Engineer: The target is a pyridoxamine 5'-phosphate oxidase family protein from Actinomycetota.

Target sequence: MRNGHGRRNATPSRIVDRPEAQEPGAPMSIDLTGPIQNVIDGSLERAGRACAVGYIDQDGYPAVSHRGSTHVISPNQLALWTRQPNDGLAKGIAANPRVTVAFFDPAGDPLMLSMRGTARVDASRNAEVYAGIGAMEQGYDPEQGGVAVIIDVESVRGFGHEGPVVQG

Starting minibinder: SKIEFARMFLEEAREVLEEEGGDKVGILIVEMQIEEVLETYDFSDNPELLEMAEELLEEYRRRRQ

Structure prediction before any mutation:
Amino acid sequence: MRNGHGRRNATPSRIVDRPEAQEPGAPMSIDLTGPIQNVIDGSLERAGRACAVGYIDQDGYPAVSHRGSTHVISPNQLALWTRQPNDGLAKGIAANPRVTVAFFDPAGDPLMLSMRGTARVDASRNAEVYAGIGAMEQGYDPEQGGVAVIIDVESVRGFGHEGPVVQG
Amino acid sequence: SKIEFARMFLEEAREVLEEEGGDKVGILIVEMQIEEVLETYDFSDNPELLEMAEELLEEYRRRRQ
């Protein structure tokens, strides 16, 4: 890291332009709003790309689940809707909350993002999270039988058209 | 360009392999991404990148096991 706590000249200014707060010597804060959110939100409907959510499943195996409902719900949080509240991703994160969320689009304007964090089921956020997923995703669960998963993002790495992306 | 993105991605994938300790989730994700790169790009004019991708994919598969 060339300047320790700042951004590289190659880092797109649109991504790290104004972190919510920075202090001398402090780690760079997470800010998923703006360019990252523009890529993530609605990506399945807009671009045919779903984030991949990597986790350790209930049997201790690495697993990847493609989640078209993934979206930014706050400056440092992603959310998604799972129709399996007691199995799969939901059960895995109850045992091990560490996840990696990847966005990878080699075909269009190439972009790679890798976001690490911790995930939990949070039914108190169901209404907000369900309202933020796309119409196609809502159509798979019109009775809202699923549950919200919240991911507190701790780091962002990646690169794309305007160079490297680094937060946290 | 798309081929330059593939080069940058493959160089990052090599650096990930050089780290000690296994992040098995990260390894699985990158393995799947290398597979997609091999399916997406035309390497006719860049045989060195094709060779790099195929070698990395084999090493990622070994590391996962």

How does the binder sit?

Analyst: Two helices lie against the target's strands and neighboring loops. From the first, Phe5, Met8, Phe9 and Glu12 gather around target Phe159. The second runs from target Pro62 past Val64 to Phe104 and Pro106. Binder Asp23 and Glu36 form salt bridges with target Arg116 and Arg49, respectively. All structures and binding effects here come from computation, not from experimental measurement. Each variant is compared with the template, the best design so far.

Engineer: Take Lys24→Arg/Leu28→Ala, in the second helix. Both original residues touch target Pro62, and Leu28 also reaches Ala63 and Val64. Would you keep this variant or drop it?

Analyst: Drop it; predicted binding suffers badly. Arg24 stays against Pro62 and hydrogen-bonds to the target's Gly60 backbone. Ala28 only grazes Pro62 and Val64, while binder Ile29 picks up Val64. With both mutations arriving together, I can't assign the loss to either.

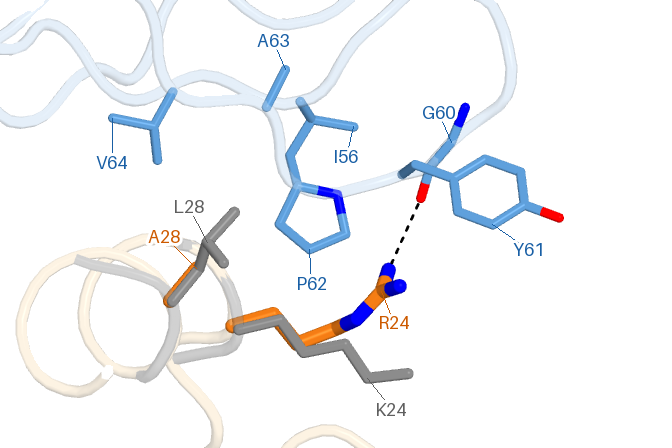
Lys24→Arg/Leu28→Ala near target Gly60, Pro62 and Val64, with old side chains gray, new ones orange and target residues blue. Only one of the repeated predictions is pictured each time, with dashes for its possible hydrogen bonds; the text counts only contacts that most of the models share.

Engineer: Phe9, in the first helix, touches target Phe104 and Phe159. What does Phe9→Tyr do to affinity?

Analyst: It sharply reduces predicted affinity. Tyr9 retains Phe159 but trades Phe104 for Met112, and binder Phe5 and Tyr41 lose interactions with Pro106. The added hydroxyl probably fits poorly in this nonpolar patch and displaces the surrounding packing.

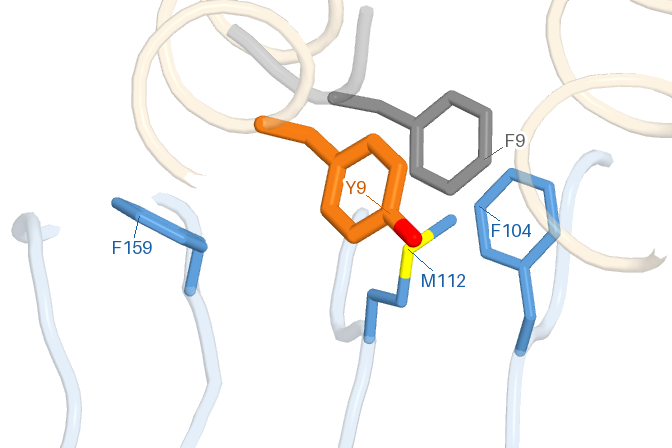
Phe9→Tyr with target Phe104, Met112 and Phe159.

Engineer: Phe5 nestles among target Phe104, Pro106, Pro110, Leu111 and Phe159. Tyr41, in a binder loop, rests on Pro106 and hydrogen-bonds to its backbone. Does Phe5→Arg/Tyr41→Phe weaken or strengthen the grip?

Analyst: It weakens the modelled grip. Arg5 keeps only Pro110, and Phe41 still meets Pro106 but has no hydroxyl for the hydrogen bond. A charge in a hydrophobic pocket and a missing polar anchor could each contribute.

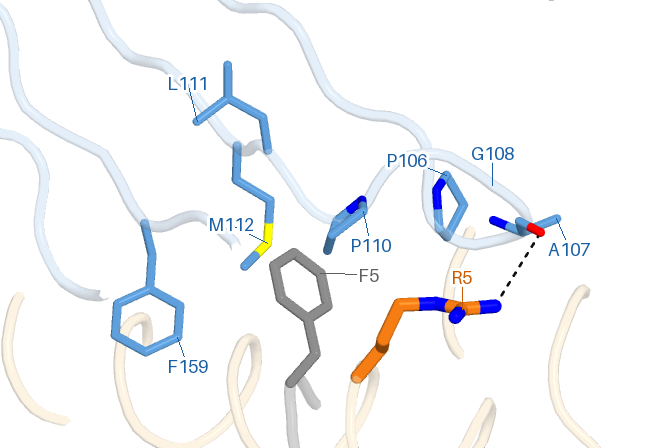
Phe5→Arg with target Pro106, Pro110, Leu111 and Phe159.

Engineer: Glu36, in the second helix, pairs with target Arg49 and lies against Phe104 and Pro106. Claim: Glu36→Arg and the template bind about equally. True or false?

Analyst: False; the variant is predicted to bind far worse. It has no reliable placement on the target, so I can't describe new contacts. The likely cause is charge reversal, which replaces attraction to Arg49 with repulsion.

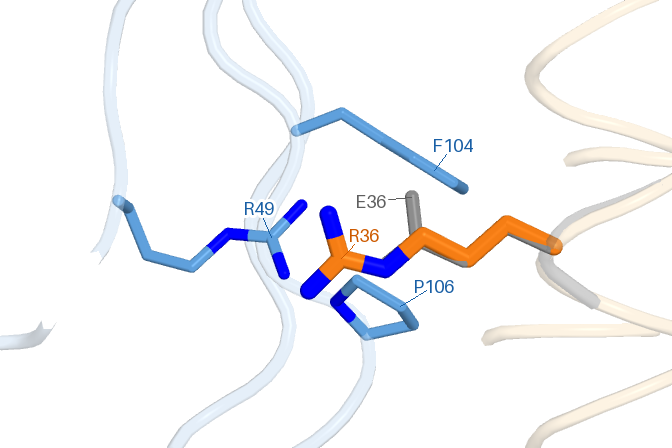
Glu36→Arg laid onto the template's pose, with target Arg49, Phe104 and Pro106.

Engineer: Back to Leu28, which covers target Pro62, Ala63 and Val64. Is Leu28→Tyr one to keep or drop?

Analyst: Drop it; computed binding falls steeply. The binder's position becomes uncertain here too. A broad, rigid ring may be too bulky for the space between this helix and the target.

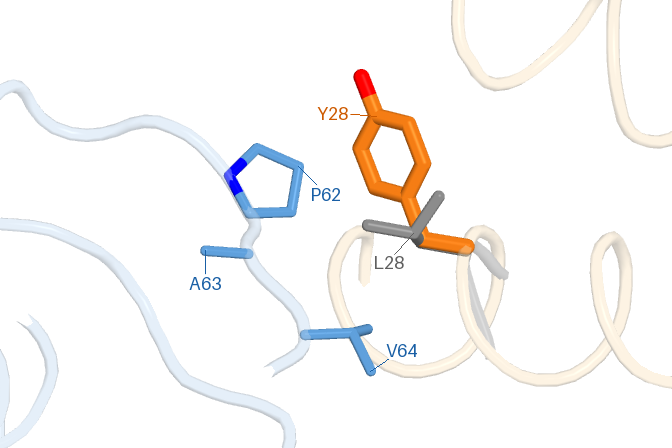
Leu28→Tyr laid onto the template's pose, with target Pro62, Ala63 and Val64.

Engineer: Glu36→Asp shortens the acid that contacts target Arg49, Phe104 and Pro106. What happens to affinity?

Analyst: Predicted affinity goes down. Asp36 preserves the salt bridge and the Phe104 contact but misses Pro106. Binder Phe5 also leaves Pro106, and Phe9 moves from Phe104 to Met112. Charge alone seems insufficient: glutamate's extra methylene probably lets it reach Arg49 without disturbing the packing.

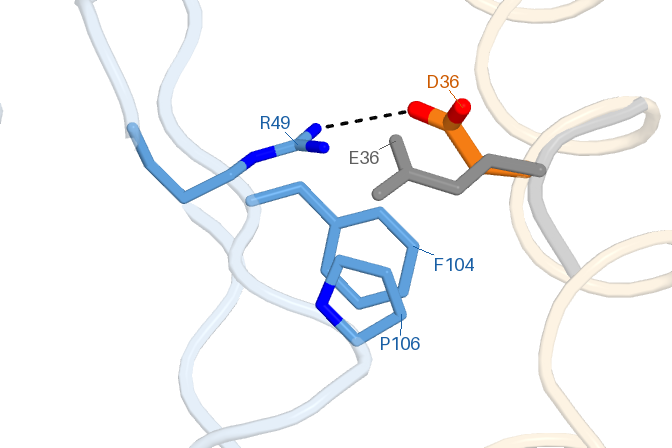
Glu36→Asp with target Arg49, Phe104 and Pro106.

Engineer: Asp23→Asn/Glu36→Gln neutralizes the loop residue paired with target Arg116 and the helix residue paired with Arg49. Is the grip weaker or stronger?

Analyst: Much weaker, in the prediction. Asn23 merely brushes Arg116, Gln36 retains only Phe104, and binder Phe9 and Gln33 slip off Phe104. Amides approximate the acids' shapes but cannot form salt bridges, which probably explains the loss, though each mutation's share is unknown.

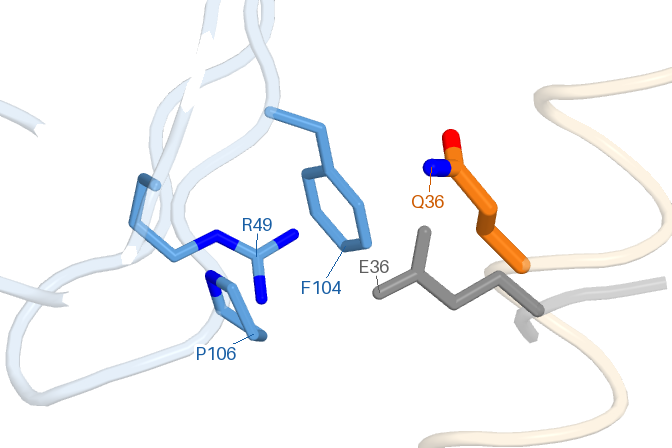
Glu36→Gln with target Arg49, Phe104 and Pro106.

Engineer: Glu12, in the first helix, leans against target Phe159. True or false: Glu12→Phe binds about as well as the template?

Analyst: False; it is predicted to bind better and becomes the template. Phe12 contacts Met112 and Arg157 as well as Phe159, and binder Glu15 gains a salt bridge with Arg157. The ring likely extends the hydrophobic cluster over a surface that a carboxylate covers poorly.

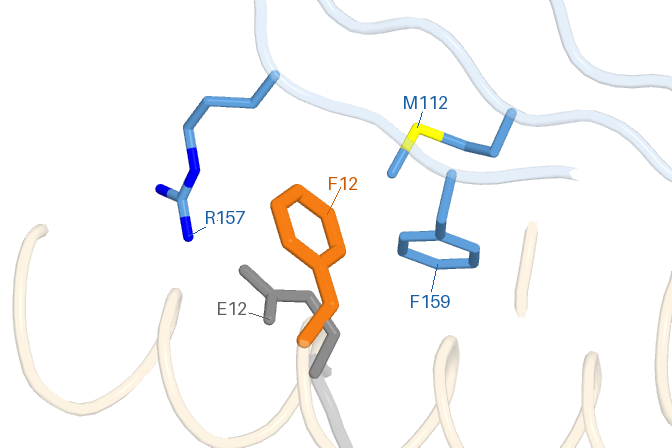
Glu12→Phe with target Met112, Arg157 and Phe159.

Engineer: Val30, in the second helix, has no consistent contact with the target. Would you keep Val30→Ile?

Analyst: Either way; predicted binding hardly shifts, so the template retains valine. Ile30 makes no lasting contact either, and its extra carbon presumably has nothing on the target to engage.

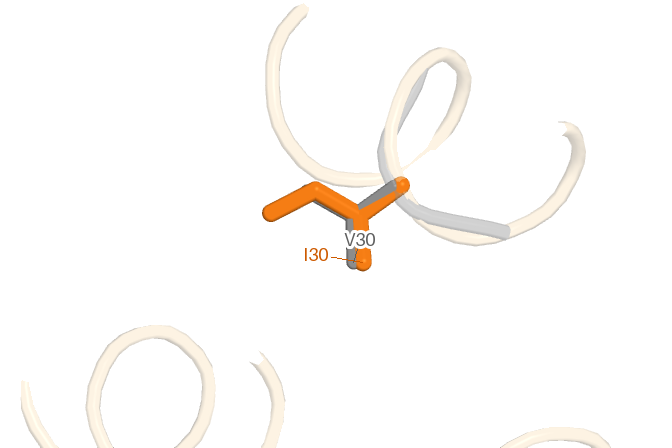
Val30→Ile, with no target residue close enough to be drawn.

Engineer: How does Leu28→Lys affect affinity, given leucine's place against target Pro62, Ala63 and Val64?

Analyst: It leaves predicted affinity about the same, and leucine stays. Lys28 touches those same residues. Its flexible hydrocarbon stem can probably stand in for leucine while the charged tip reaches water, an adjustment tyrosine's ring cannot easily make.

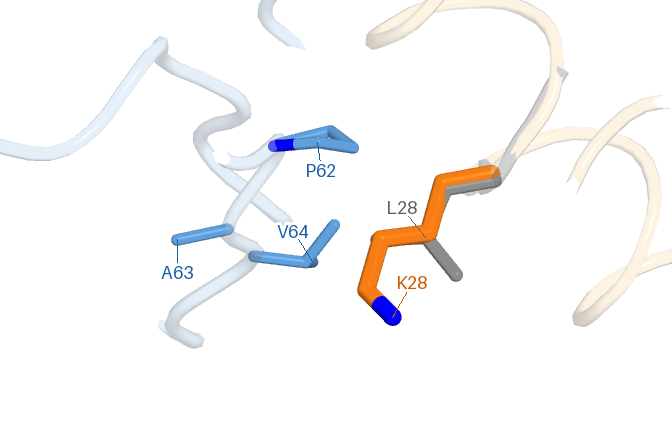
Leu28→Lys with target Pro62, Ala63 and Val64.

Engineer: In this template, Phe5 touches target Met112 along with Phe104, Pro106, Pro110, Leu111 and Phe159. Does Phe5→Ile loosen or tighten the grip?

Analyst: It greatly loosens the modelled grip. Ile5 gives up those partners and touches His161 instead. The salt bridges from binder Glu15 and Glu19 to Arg157 also disappear. Hydrophobicity apparently isn't enough, since a shorter, branched side chain cannot span the pocket as a ring does.

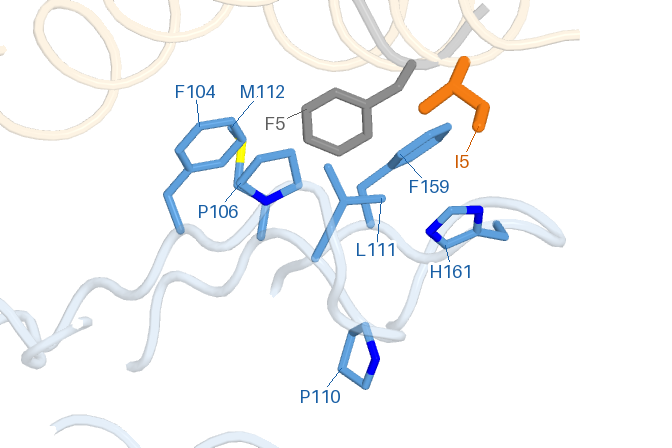
Phe5→Ile with target Phe104, Pro110, Phe159 and His161.

Engineer: Phe5→Asn puts an amide in place of that same pocket-filling ring. Claim: this variant and the template bind about equally.

Analyst: False; predicted binding is far worse. Asn5 hydrogen-bonds to the target's Gly108 backbone, but the ring's packing is gone, as are those Arg157 salt bridges and binder Glu36's contact with Phe104. A hydrogen bond seems poor compensation for so much uncovered nonpolar surface.

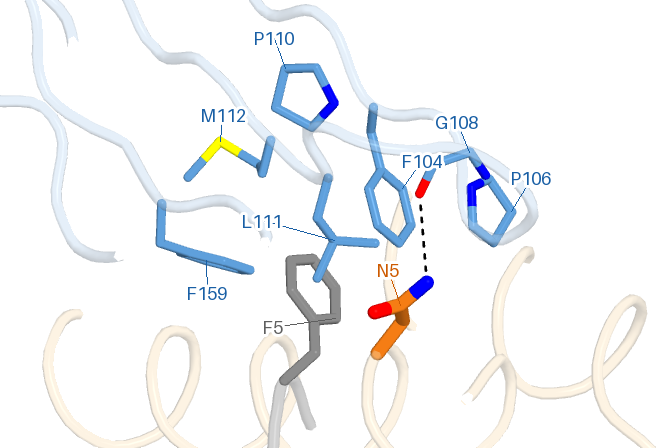
Phe5→Asn with target Phe104, Gly108, Pro110 and Phe159.

Engineer: Consider Leu28→Ala/Gln33→Glu. Leu28 covers target Pro62, Ala63 and Val64, while Gln33, farther along the helix, touches Phe104. Keep or drop?

Analyst: Keep it; predicted binding improves, and both mutations enter the template. Ala28 only skims Pro62 and Val64, Glu33 stays on Phe104, and binder Ile29 gains Val64. Binder Val25 loses Pro62, and Glu19 loses Arg157. These contacts don't explain the gain, and neither mutation can take the credit alone.

Alanine at position 28 is evidently tolerated here. That casts suspicion on Arg24 in the earlier pair, although the surrounding sequence differs.

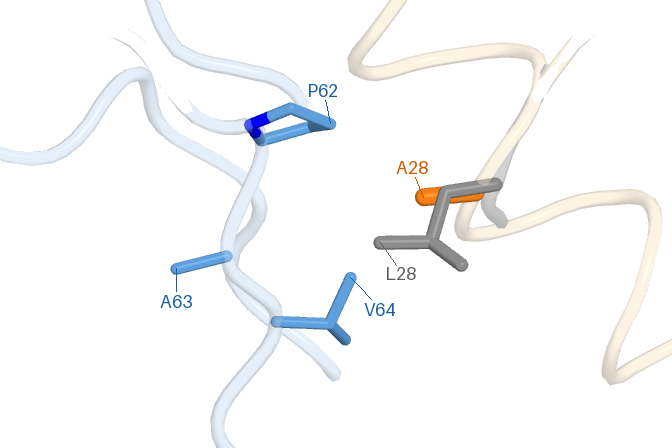
Leu28→Ala with target Pro62, Ala63 and Val64.

Engineer: Lys2, early in the first helix, now just grazes target Gly108 and Pro110, while Phe9 contacts Phe104 and Phe159. What does Lys2→Arg/Phe9→Tyr do to affinity?

Analyst: It lowers predicted affinity a great deal. Arg2 makes only glancing contact with Pro106, Ala107 and Gly108. Tyr9 meets Phe104 and Met112 but loses Phe159. Tyrosine is the likelier cause, given its large predicted penalty alone, though arginine may contribute.

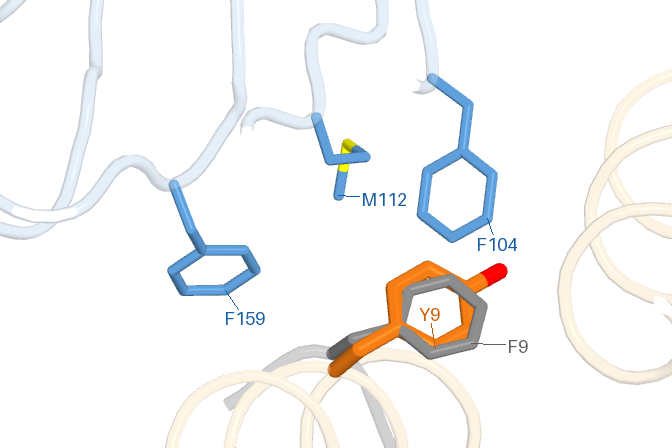
Phe9→Tyr with target Phe104, Met112 and Phe159.

Engineer: Met8, in the first helix, touches target Phe159 and Pro164. Gly26, in the second, has no regular partner. Does Met8→Gly/Gly26→Glu weaken or strengthen the grip?

Analyst: Neither; the computed grip is essentially unchanged, so the template stands. Gly8 has only faint contact with Phe159, while Glu26 touches Thr100 and forms salt bridges with Arg116 and Arg157. Other charges rearrange: binder Asp23 switches from Arg116 to Arg98, and Glu19 replaces Glu15 at Arg157. Binder Phe12 also loses Phe159. New ion pairs may offset lost packing, but the separate effects are unknown.

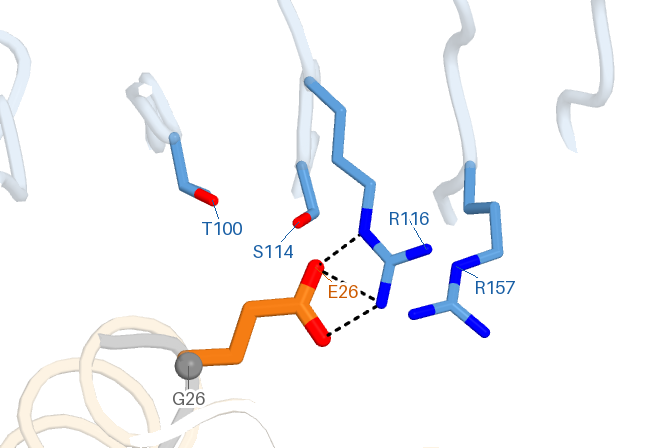
Gly26→Glu with target Thr100, Ser114, Arg116 and Arg157.

Engineer: Glu33 rests against target Phe104, and Tyr41 holds Pro106 through packing and a backbone hydrogen bond. True or false: Glu33→Ala/Tyr41→Ile binds about as well as the template?

Analyst: False; it is expected to bind far worse, and no dependable binding arrangement emerges. Alanine has little reach and isoleucine lacks both ring and hydroxyl, so this end of the interface plausibly loses support. Either mutation, or both, could be responsible.

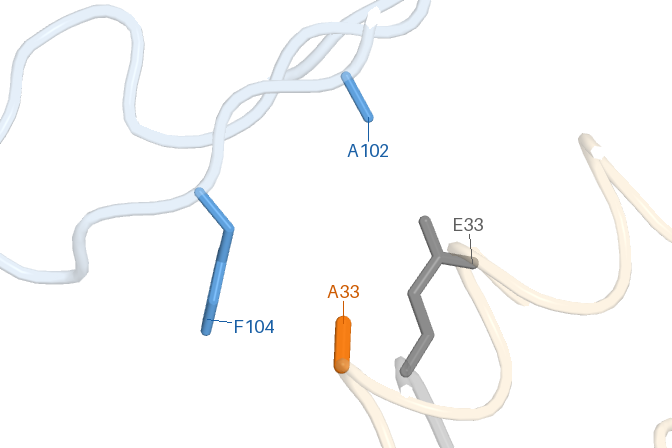
Glu33→Ala laid onto the template's pose, with target Ala102 and Phe104.

Engineer: Which design comes out best overall?

Analyst: The one carrying Glu12→Phe/Leu28→Ala/Gln33→Glu. It is predicted to bind better than the starting design, with a confidently modelled interface.

Final sequence: SKIEFARMFLEFAREVLEEEGGDKVGIAIVEMEIEEVLETYDFSDNPELLEMAEELLEEYRRRRQ

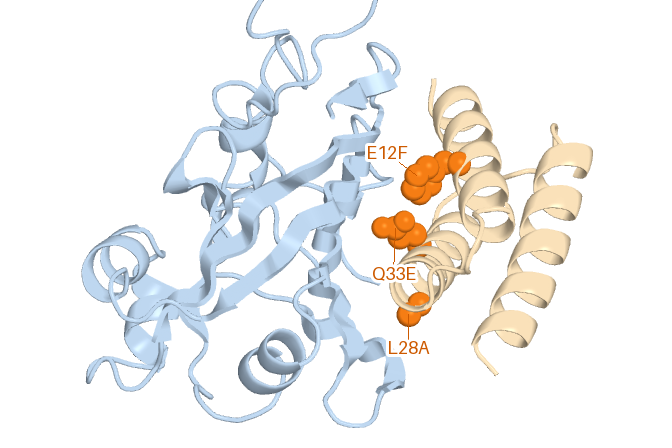
The whole final complex, with the target pale blue, the binder pale orange and side chains that differ from the start as orange spheres.

Engineer: What does this target want from a binder?

Analyst: The predictions favor phenylalanines at binder positions 5, 9 and 12, covering the hydrophobic patch around target Phe104, Met112 and Phe159. They also favor glutamate at 36, whose charge and length both seem suited to target Arg49.

Binder Glu15, Glu19 and Asp23 complement target Arg157 and Arg116, while Val25, Ile29 and Met32 supply nonpolar packing along the strands. Glu33 against target Phe104 and Tyr41 against Pro106 look worth retaining, although evidence for them, as for Asp23, comes from paired mutations. Position 28 accepts leucine, lysine or, alongside Glu33, alanine, and position 30 takes valine or isoleucine.

The predictions argue against replacing the ring at 5 with a smaller or polar side chain, adding a hydroxyl at 9, placing tyrosine at 28, and shortening the acid at 36 or giving up its negative charge.